# Designing a nanobody against holo-[acyl-carrier-protein] synthase

The surface that the nanobody covers lies near the N-terminus of holo-[acyl-carrier-protein] synthase from Ramlibacter. It runs from short helices through connecting loops to a strand, mixing hydrophobic side chains with arginines. Every structure here is computed rather than measured, and so is every judgment about binding.

Target sequence (possibly one domain of the protein): MTFDISKLTDPLAGISPAEARRLVRLGLDLVHIPRIQESLERHGAAFERKLFSAAEIAYANASPAHRAARFAARFAAKEAVIKAVGLAEHGVSWREIEVVRDENGHCRLRLEGRTLALARERGTSELLLSLTHDGDYAAAVVAALSDKLGGSG

Starting nanobody: QVQLVESGGGLVQAGGSLRLSCAASGFPSIRLVAWWYRQAPGKEREWVAAINPATGKTWYADSVKGRFTISRDNAKNTVYLQMNSLKPEDTAVYYCNVLVLGPDGEIEDYWGQGTQVTVSA

The predicted pose of the binder on its target:
Amino acid sequence: MTFDISKLTDPLAGISPAEARRLVRLGLDLVHIPRIQESLERHGAAFERKLFSAAEIAYANASPAHRAARFAARFAAKEAVIKAVGLAEHGVSWREIEVVRDENGHCRLRLEGRTLALARERGTSELLLSLTHDGDYAAAVVAALSDKLGGSG
Amino acid sequence: QVQLVESGGGLVQAGGSLRLSCAASGFPSIRLVAWWYRQAPGKEREWVAAINPATGKTWYADSVKGRFTISRDNAKNTVYLQMNSLKPEDTAVYYCNVLVLGPDGEIEDYWGQGTQVTVSA
Repeated sequence: MTFDISKLTDPLAGISPAEARRLVRLGLDLVHIPRIQESLERHGAAFERKLFSAAEIAYANASPAHRAARFAARFAAKEAVIKAVGLAEHGVSWREIEVVRDENGHCRLRLEGRTLALARERGTSELLLSLTHDGDYAAAVVAALSDKLGGSG
Repeated sequence: QVQLVESGGGLVQAGGSLRLSCAASGFPSIRLVAWWYRQAPGKEREWVAAINPATGKTWYADSVKGRFTISRDNAKNTVYLQMNSLKPEDTAVYYCNVLVLGPDGEIEDYWGQGTQVTVSA
């Protein structure tokens, strides 16, 4: 299976030159959907509650045929945030990283609590999200943007 | 190793045209945004045009809008600047600048060495 990495640049598809200078880091994660399905079968509701918000669980459970893919996409998004912000060594609660769908089905990120505080401490003022699913894989790209302009003056 | 090489600069009379090229080699798979900057003697470097190589979307500084066109050829990893209706105030060293996704997720910033454009009255 070949994953098309160009799909992971969607968060940047309209970004202005000034916004591009605000980019600090991209976080990328690729998740094997059957592996998530195995974890869901083995750990059940405890796995769901540990990692996902009530809204994320409700969305995933609303479609039995897409449940594993929906969880896998949310899992990938949370990992990508951790990478983009640099939170791997801080033991943050994954429920504090939420994928939110708007009325048009577009996905964005919401951070809460200690995770939000750590992101602000690291100068992250905005996160852009791209999610995709292709075959047995779900993938996420998160772009971390700062308030300060990057590049040389 | 990532390298950017500009070419196409030179001496031209006012009203004339030049086409600059920025050839990229050694790049990772994703170029995020490419710019042309210029720097006139005694002045700060300023951007004049930008392109997202993946989508082809472009942006221009007000001073060059309508006269300059940025484009790309992804098969050749090359970005171009077509400069028409050149004015003496366009005289500068023109630099190619590219933001790239690095192997660890860091955003990497690369510059070429520049090419001189001189517009005579």

Residues are numbered sequentially along each chain, without an antibody scheme. At the start, the binder's CDR1 and CDR2 loops face the target's helices, while CDR3 reaches target Ala20 and Arg21 and follows the chain from Leu23 to Leu26.

All mutations are in the binder. Each variant is made from, and compared with, the reference, meaning the best design so far.

## The helices and the adjoining strand

Problem: What happens when Asn52 in CDR2 is changed to Phe and Ile107 in CDR3 to Val?

Solution: Predicted binding is greatly improved, and this variant becomes the reference. Asn52 only grazes target Leu12 and Ala13, whereas Phe52 packs against Leu12 and Ala20. Val107 keeps the contacts of Ile107 with target Leu23 and Val24, adds Arg25, and forms a backbone hydrogen bond with Val24. The ring plausibly suits the nonpolar patch, and the smaller valine may let the backbones approach, but the credit cannot be divided.

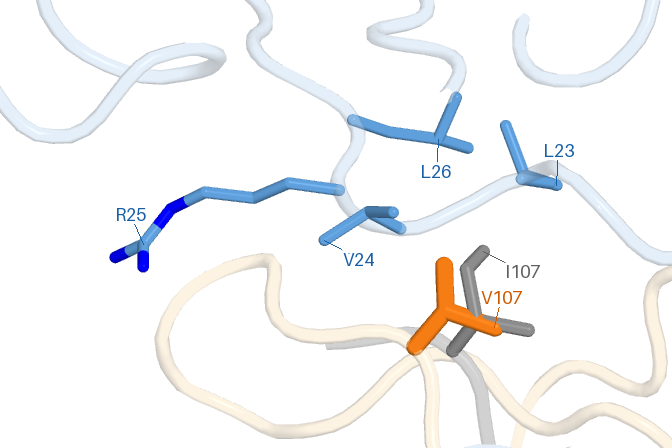
Ile107 to Val beside target Leu23, Val24, Arg25 and Leu26, with the old side chain gray, the new one orange and the target's residues blue. In every panel, a dashed line is a polar contact in that particular model; the text counts only contacts that most of the models share.

Problem: What is the effect of changing Asp109 to Thr in CDR3?

Solution: The result is a large predicted loss. Asp109 forms a salt bridge with target Arg21, and with threonine the binder has no reliable modelled position. Threonine is uncharged, so losing the charge pair is a likely cause.

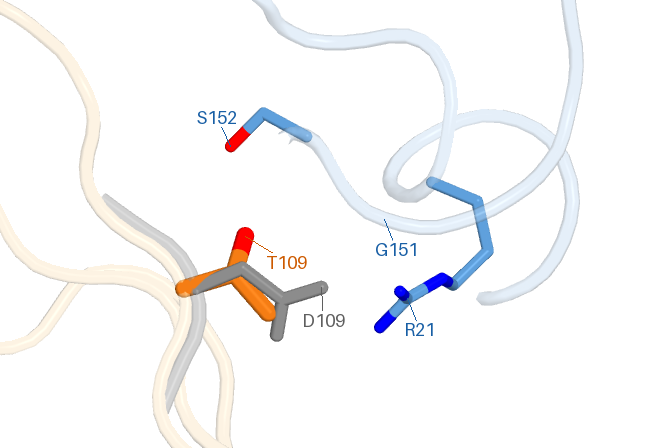
Asp109 to Thr, overlaid on the reference pose, near target Arg21, Gly151 and Ser152.

## CDR1 and the target's leucines

Problem: How does the design respond to Leu32 to Tyr in CDR1?

Solution: Predicted binding is sharply reduced. Leu32 rests against target Leu26, while the tyrosine variant cannot be placed with confidence. A long, rigid ring with a polar tip may fit poorly where leucine meets leucine.

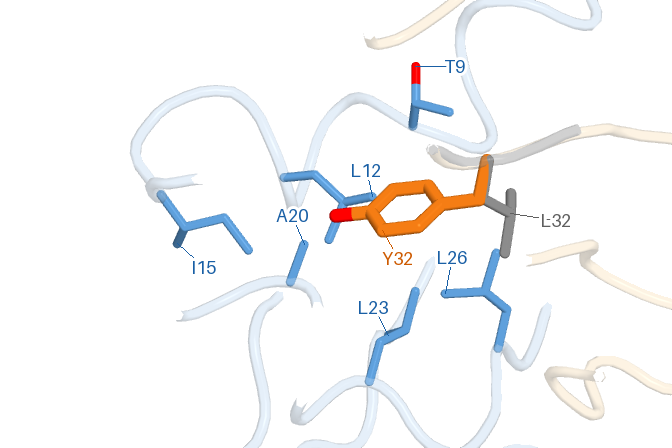
Leu32 to Tyr, overlaid on the reference pose, among target Leu12, Leu23 and Leu26.

Problem: What follows from Leu32 to Ser, combined with Asn97 to Tyr and Asp104 to Ser in CDR3?

Solution: There is a large predicted loss, with no dependable model of the complex. In the reference, Leu32 contacts target Leu26, Asn97 hydrogen-bonds to Arg21, and Asp104 has a hydrogen bond to Arg25 involving backbone. Serine offers little hydrophobic surface at position 32, and tyrosine may crowd the arginine at 97, but no mutation can be singled out.

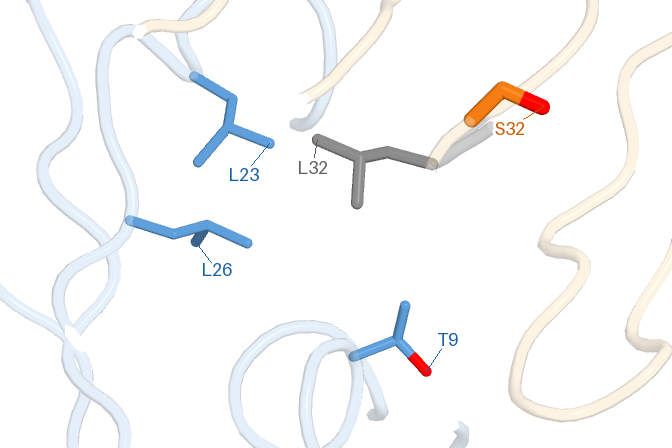
Leu32 to Ser, overlaid on the reference pose, near target Thr9, Leu23 and Leu26.

## Beside target Arg25 and Pro17

Problem: What does Glu106 to Phe do in CDR3?

Solution: Predicted binding is improved, and the variant becomes the reference. Glu106 both packs against target Arg25 and forms a salt bridge with it; Phe106 keeps only the packing. An aromatic face can lie along arginine's aliphatic stem and flat charged group, which may be worth more here than a charge pair competing with water.

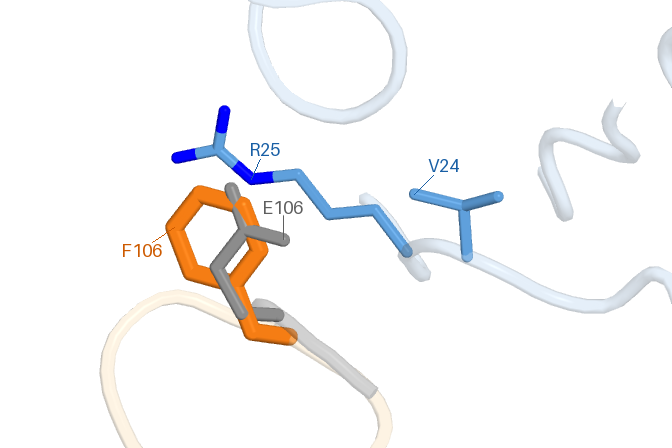
Glu106 to Phe beside target Val24 and Arg25.

Problem: How does the binder fare with Arg31 to Leu in CDR1, Trp59 to Tyr in CDR2 and Leu101 to Val in CDR3?

Solution: The combination gives a predicted gain and is carried forward as the reference. Position 31 has no lasting target contact in either form. Tyr59 sits against target Pro17 as Trp59 does, and Val101 only brushes Leu26, which Leu101 packs against. Elsewhere, binder Phe52 gains contact with target Ser16, and binder Leu99 with target Ala20. The smaller side chains may let their neighbours settle, though the contacts do not show which mutation matters.

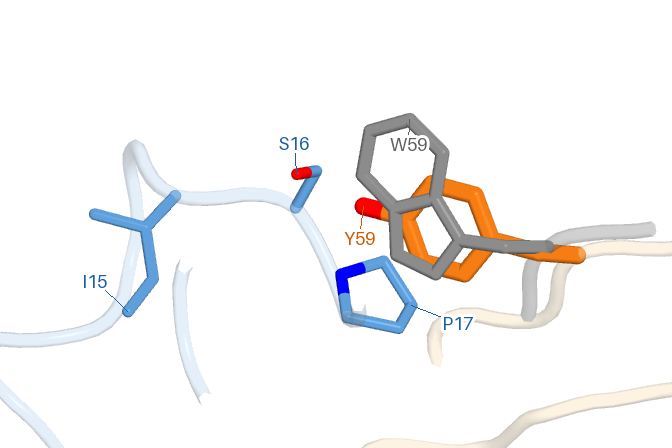
Trp59 to Tyr beside target Ile15, Ser16 and Pro17.

## The CDR2 patch and the CDR3 edge

Problem: What comes of Val33 to Ile in CDR1, Phe52 to Tyr and Gly105 to Asn in CDR3?

Solution: Predicted binding is much reduced. Phe52 in the current reference lies across target Ile15, Ser16 and Pro17, but Tyr52 contacts Thr9 and Leu12 instead. Position 33 stays marginal, and Asn105 keeps the glycine's backbone hydrogen bond to target Leu26. Binder Leu32 and Trp35 gain contacts, while binder Ala54 and Leu99 lose target Thr9 and Ala20, respectively. The rearrangement suggests a poorer fit around the helices, without identifying one cause.

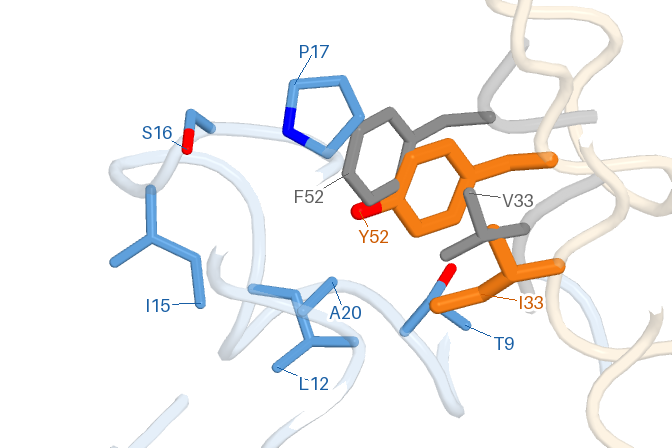
Phe52 to Tyr and Val33 to Ile near target Thr9, Leu12, Ile15, Ser16, Pro17 and Ala20.

Problem: What if Phe52 to Tyr comes with Leu31 to Lys and Phe106 to Leu?

Solution: This brings a large predicted loss. Tyr52 trades the phenylalanine's packing for hydrogen bonds to the backbone of target Ile15 and Ser16. Lys31, like Leu31, makes no stable contact, and Leu106 still touches target Arg25, though without an aromatic face. Both Tyr52 variants give up the packing on Ile15 to Pro17, hinting that the hydroxyl is unhelpful, but both carry other mutations.

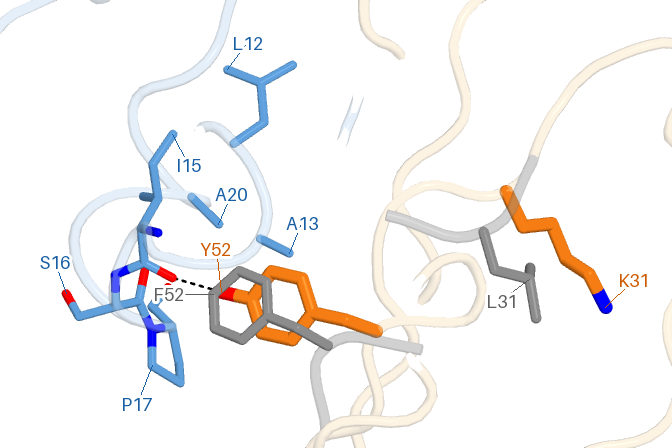
Phe52 to Tyr and Leu31 to Lys, with target Leu12, Ile15, Ser16 and Pro17.

Problem: What does Phe52 to Pro do on its own?

Solution: Predicted binding is strongly reduced. Pro52 retains target Pro17 but loses Ile15 and Ser16, and a new contact from binder Val33 to Pro17 does not compensate. Proline probably covers too little of the patch, and it may also distort CDR2.

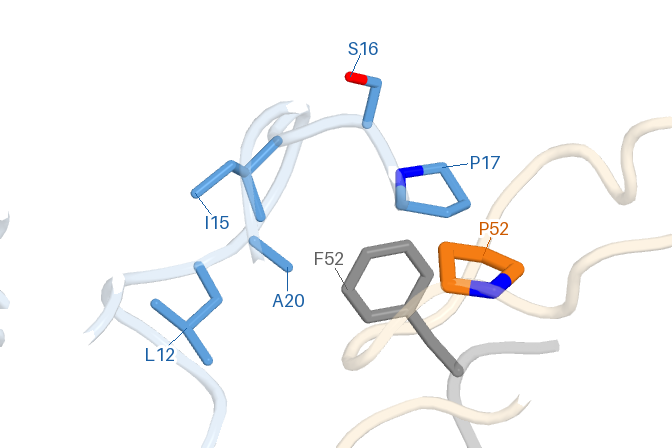
Phe52 to Pro near target Ile15, Ser16 and Pro17.

Problem: What is the outcome of Val33 to Ala, Gly105 to Ala and Phe106 to Arg?

Solution: A large predicted loss follows, and the binder's placement becomes uncertain. In the reference, Val33 skims target Pro17 and Ala20, Gly105 bonds to the Leu26 backbone, and Phe106 lies on Arg25. Arg106 could repel that arginine, and alanine could restrict a backbone shape open to glycine, but neither idea is tested separately.

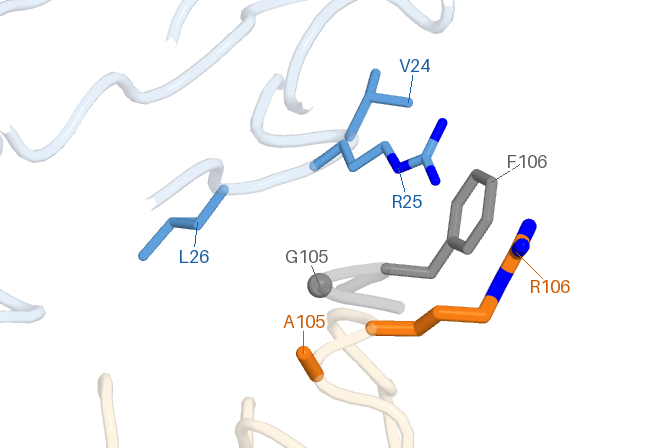
Gly105 to Ala and Phe106 to Arg, overlaid on the reference pose, along target Val24, Arg25 and Leu26.

Problem: How do Phe52 to Trp and Asp104 to Lys affect the design?

Solution: Predicted binding is greatly reduced. Trp52 keeps target Ile15 but exchanges Ser16 and Pro17 for Leu12 and Ala20. Lys104 preserves the backbone-mediated hydrogen bond to target Arg25, yet puts a positive charge near it. Either the repositioned ring or the charge reversal could be responsible.

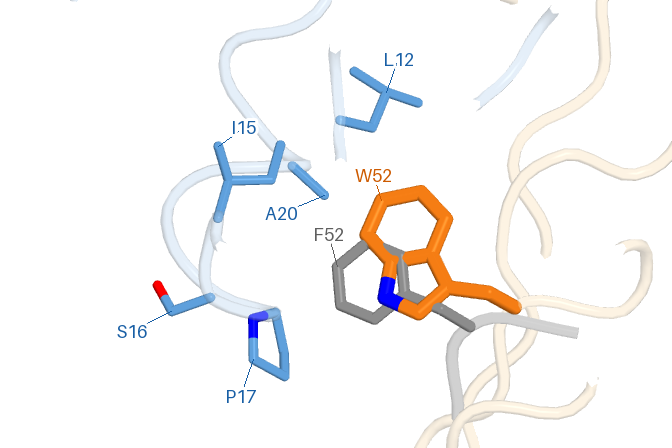
Phe52 to Trp among target Leu12, Ile15, Ser16, Pro17 and Ala20.

Problem: What results from Phe52 to Leu together with Phe106 to Glu?

Solution: The pair produces a large predicted loss. Leu52 holds target Ile15 and Pro17 but misses Ser16, while Glu106 restores the salt bridge with Arg25. Added contacts from binder Thr55 and Val107 do not rescue it. The earlier single mutation favors Phe over Glu at 106, so the reversal probably contributes, and leucine's share is unknown.

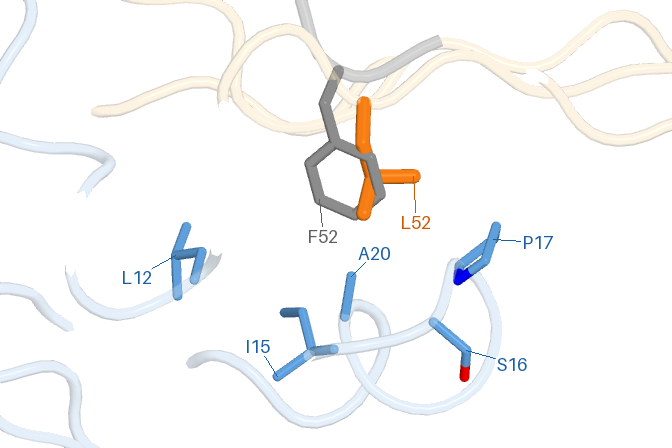
Phe52 to Leu near target Ile15, Ser16 and Pro17.

## From the first helix to the strand

Problem: What happens with Ile30 to Ala in CDR1 and Tyr59 to Gly?

Solution: Predicted binding is reduced by a wide margin. Ala30 loses the isoleucine's contact with target Ile5, and Gly59 hardly reaches Pro17. Binder Trp35 swaps its packing on Pro17 for a hydrogen bond to that residue's backbone, and binder Ala54 and Leu99 lose contacts. Both mutations remove nonpolar surface, which new contacts at target Ala20 apparently cannot replace.

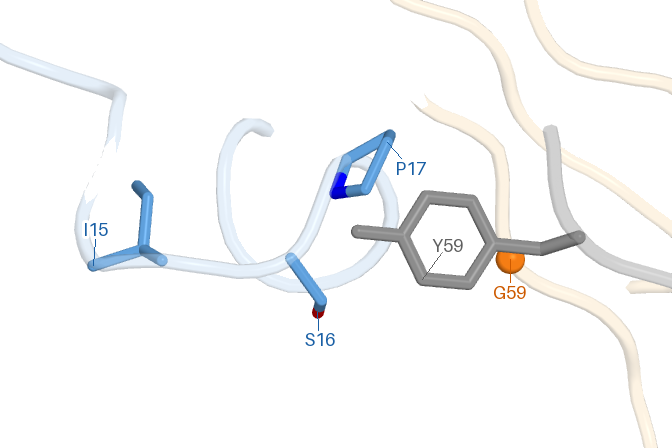
Tyr59 to Gly beside target Ile15, Ser16 and Pro17.

Problem: What is the combined effect of Val33 to Ala, Val101 to Gly and Asp109 to Asn?

Solution: The predicted loss is large, and no trustworthy pose emerges. Both valines touch the target only lightly in the reference, whereas Asp109 pairs with target Arg21. Asparagine has a similar shape but no charge. That echoes the Thr109 result, although the valine mutations may also contribute.

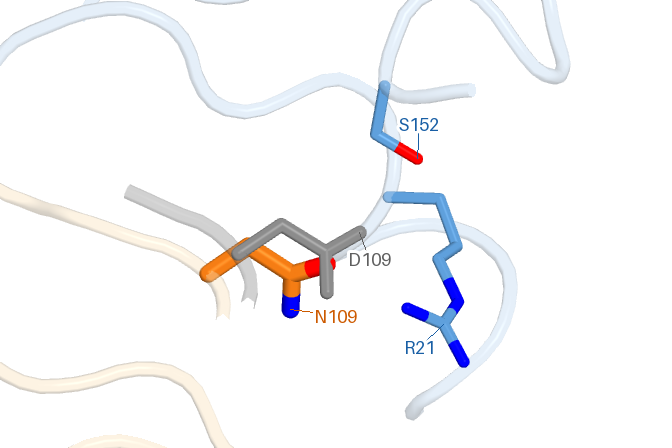
Asp109 to Asn, overlaid on the reference pose, near target Arg21 and Ser152.

Problem: How does the design respond to Tyr59 to Asp and Val107 to Ser?

Solution: Predicted binding is much reduced, and the binder shifts on the target. Asp59 still contacts target Pro17, now also touching Ala18 and hydrogen-bonding to Ser16 and the Ala18 backbone. Ser107 leaves target Leu23 and Val24 and bonds to Leu26 instead. Binder Tyr37 loses target Arg21, Trp35 loses Pro17, and Phe52 loses Ile15. The new polar contacts seem a poor exchange for the original packing.

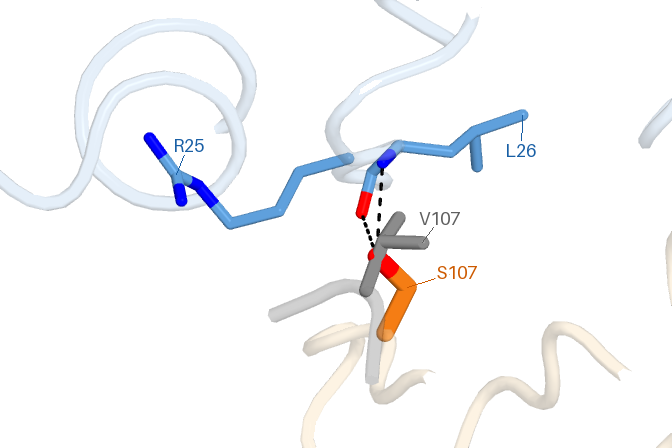
Val107 to Ser, with the reference binder overlaid on the new pose, beside target Arg25 and Leu26.

Problem: What do Leu32 to Val and Val107 to Leu do together?

Solution: They cause a large predicted loss. Leu32 packs against target Leu12 and Leu26, while the shorter Val32 only skirts Thr9, Leu12 and Leu23. Leu107 keeps the valine's contacts and backbone hydrogen bond and adds target Arg25. Binder Ala54 loses target Thr9, and binder Leu99 moves from Ala20 to Leu23. Looser packing at 32 is the more visible explanation, but it is not isolated.

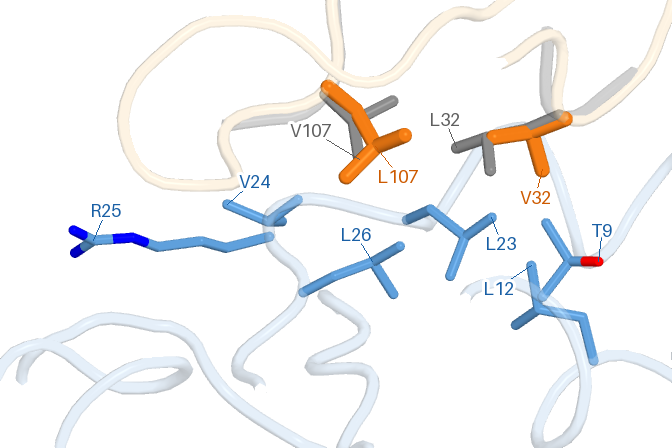
Val107 to Leu and Leu32 to Val, with target Leu12, Leu23, Val24, Arg25 and Leu26.

## What this target wants from a binder

The best design overall carries Arg31 to Leu, Asn52 to Phe, Trp59 to Tyr, Leu101 to Val, Glu106 to Phe and Ile107 to Val. Its predicted binding is greatly improved over the start, and its interface is modelled with confidence.

Final nanobody: QVQLVESGGGLVQAGGSLRLSCAASGFPSILLVAWWYRQAPGKEREWVAAIFPATGKTYYADSVKGRFTISRDNAKNTVYLQMNSLKPEDTAVYYCNVLVVGPDGFVEDYWGQGTQVTVSA

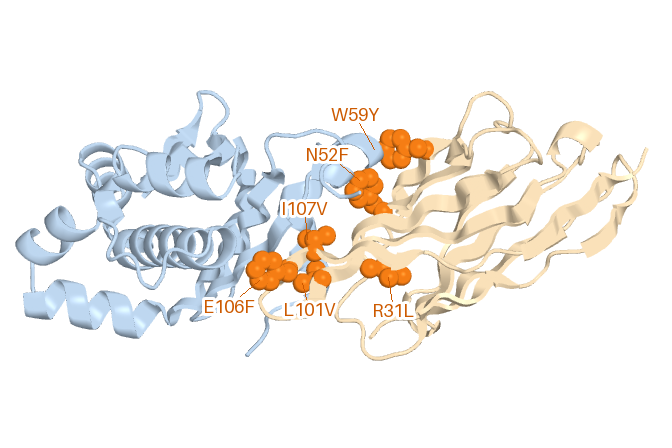
The whole final complex, with the target pale blue, the binder pale orange and side chains that differ from the start as orange spheres.

Over the helices and their connecting loop, the predictions favor closely fitted nonpolar side chains. Binder Phe52 covers target Ile15 to Pro17, with Trp35 and Tyr59 also on Pro17. Binder Leu32 spans target Leu12 and Leu26, Ile30 reaches Ile5, and Leu99 meets Ala20.

The target's two arginines appear to want different partners. At Arg21, the predictions favor the negative charge of binder Asp109, accompanied by hydrogen bonds from Tyr37 and Asn97. At Arg25, they favor an aromatic ring at binder position 106 over a glutamate salt bridge. Along the strand, binder Gly105 and Val107 pair with the target backbone, and the valine also packs on target Leu23 and Val24.

The clearest things to avoid, each tested alone, are Thr109, Tyr32 and Pro52. Combined mutations give less certain warnings against other replacements for Phe52, smaller residues at 32, positive charges near target Arg25, and trading nonpolar packing at 59 and 107 for extra hydrogen bonds.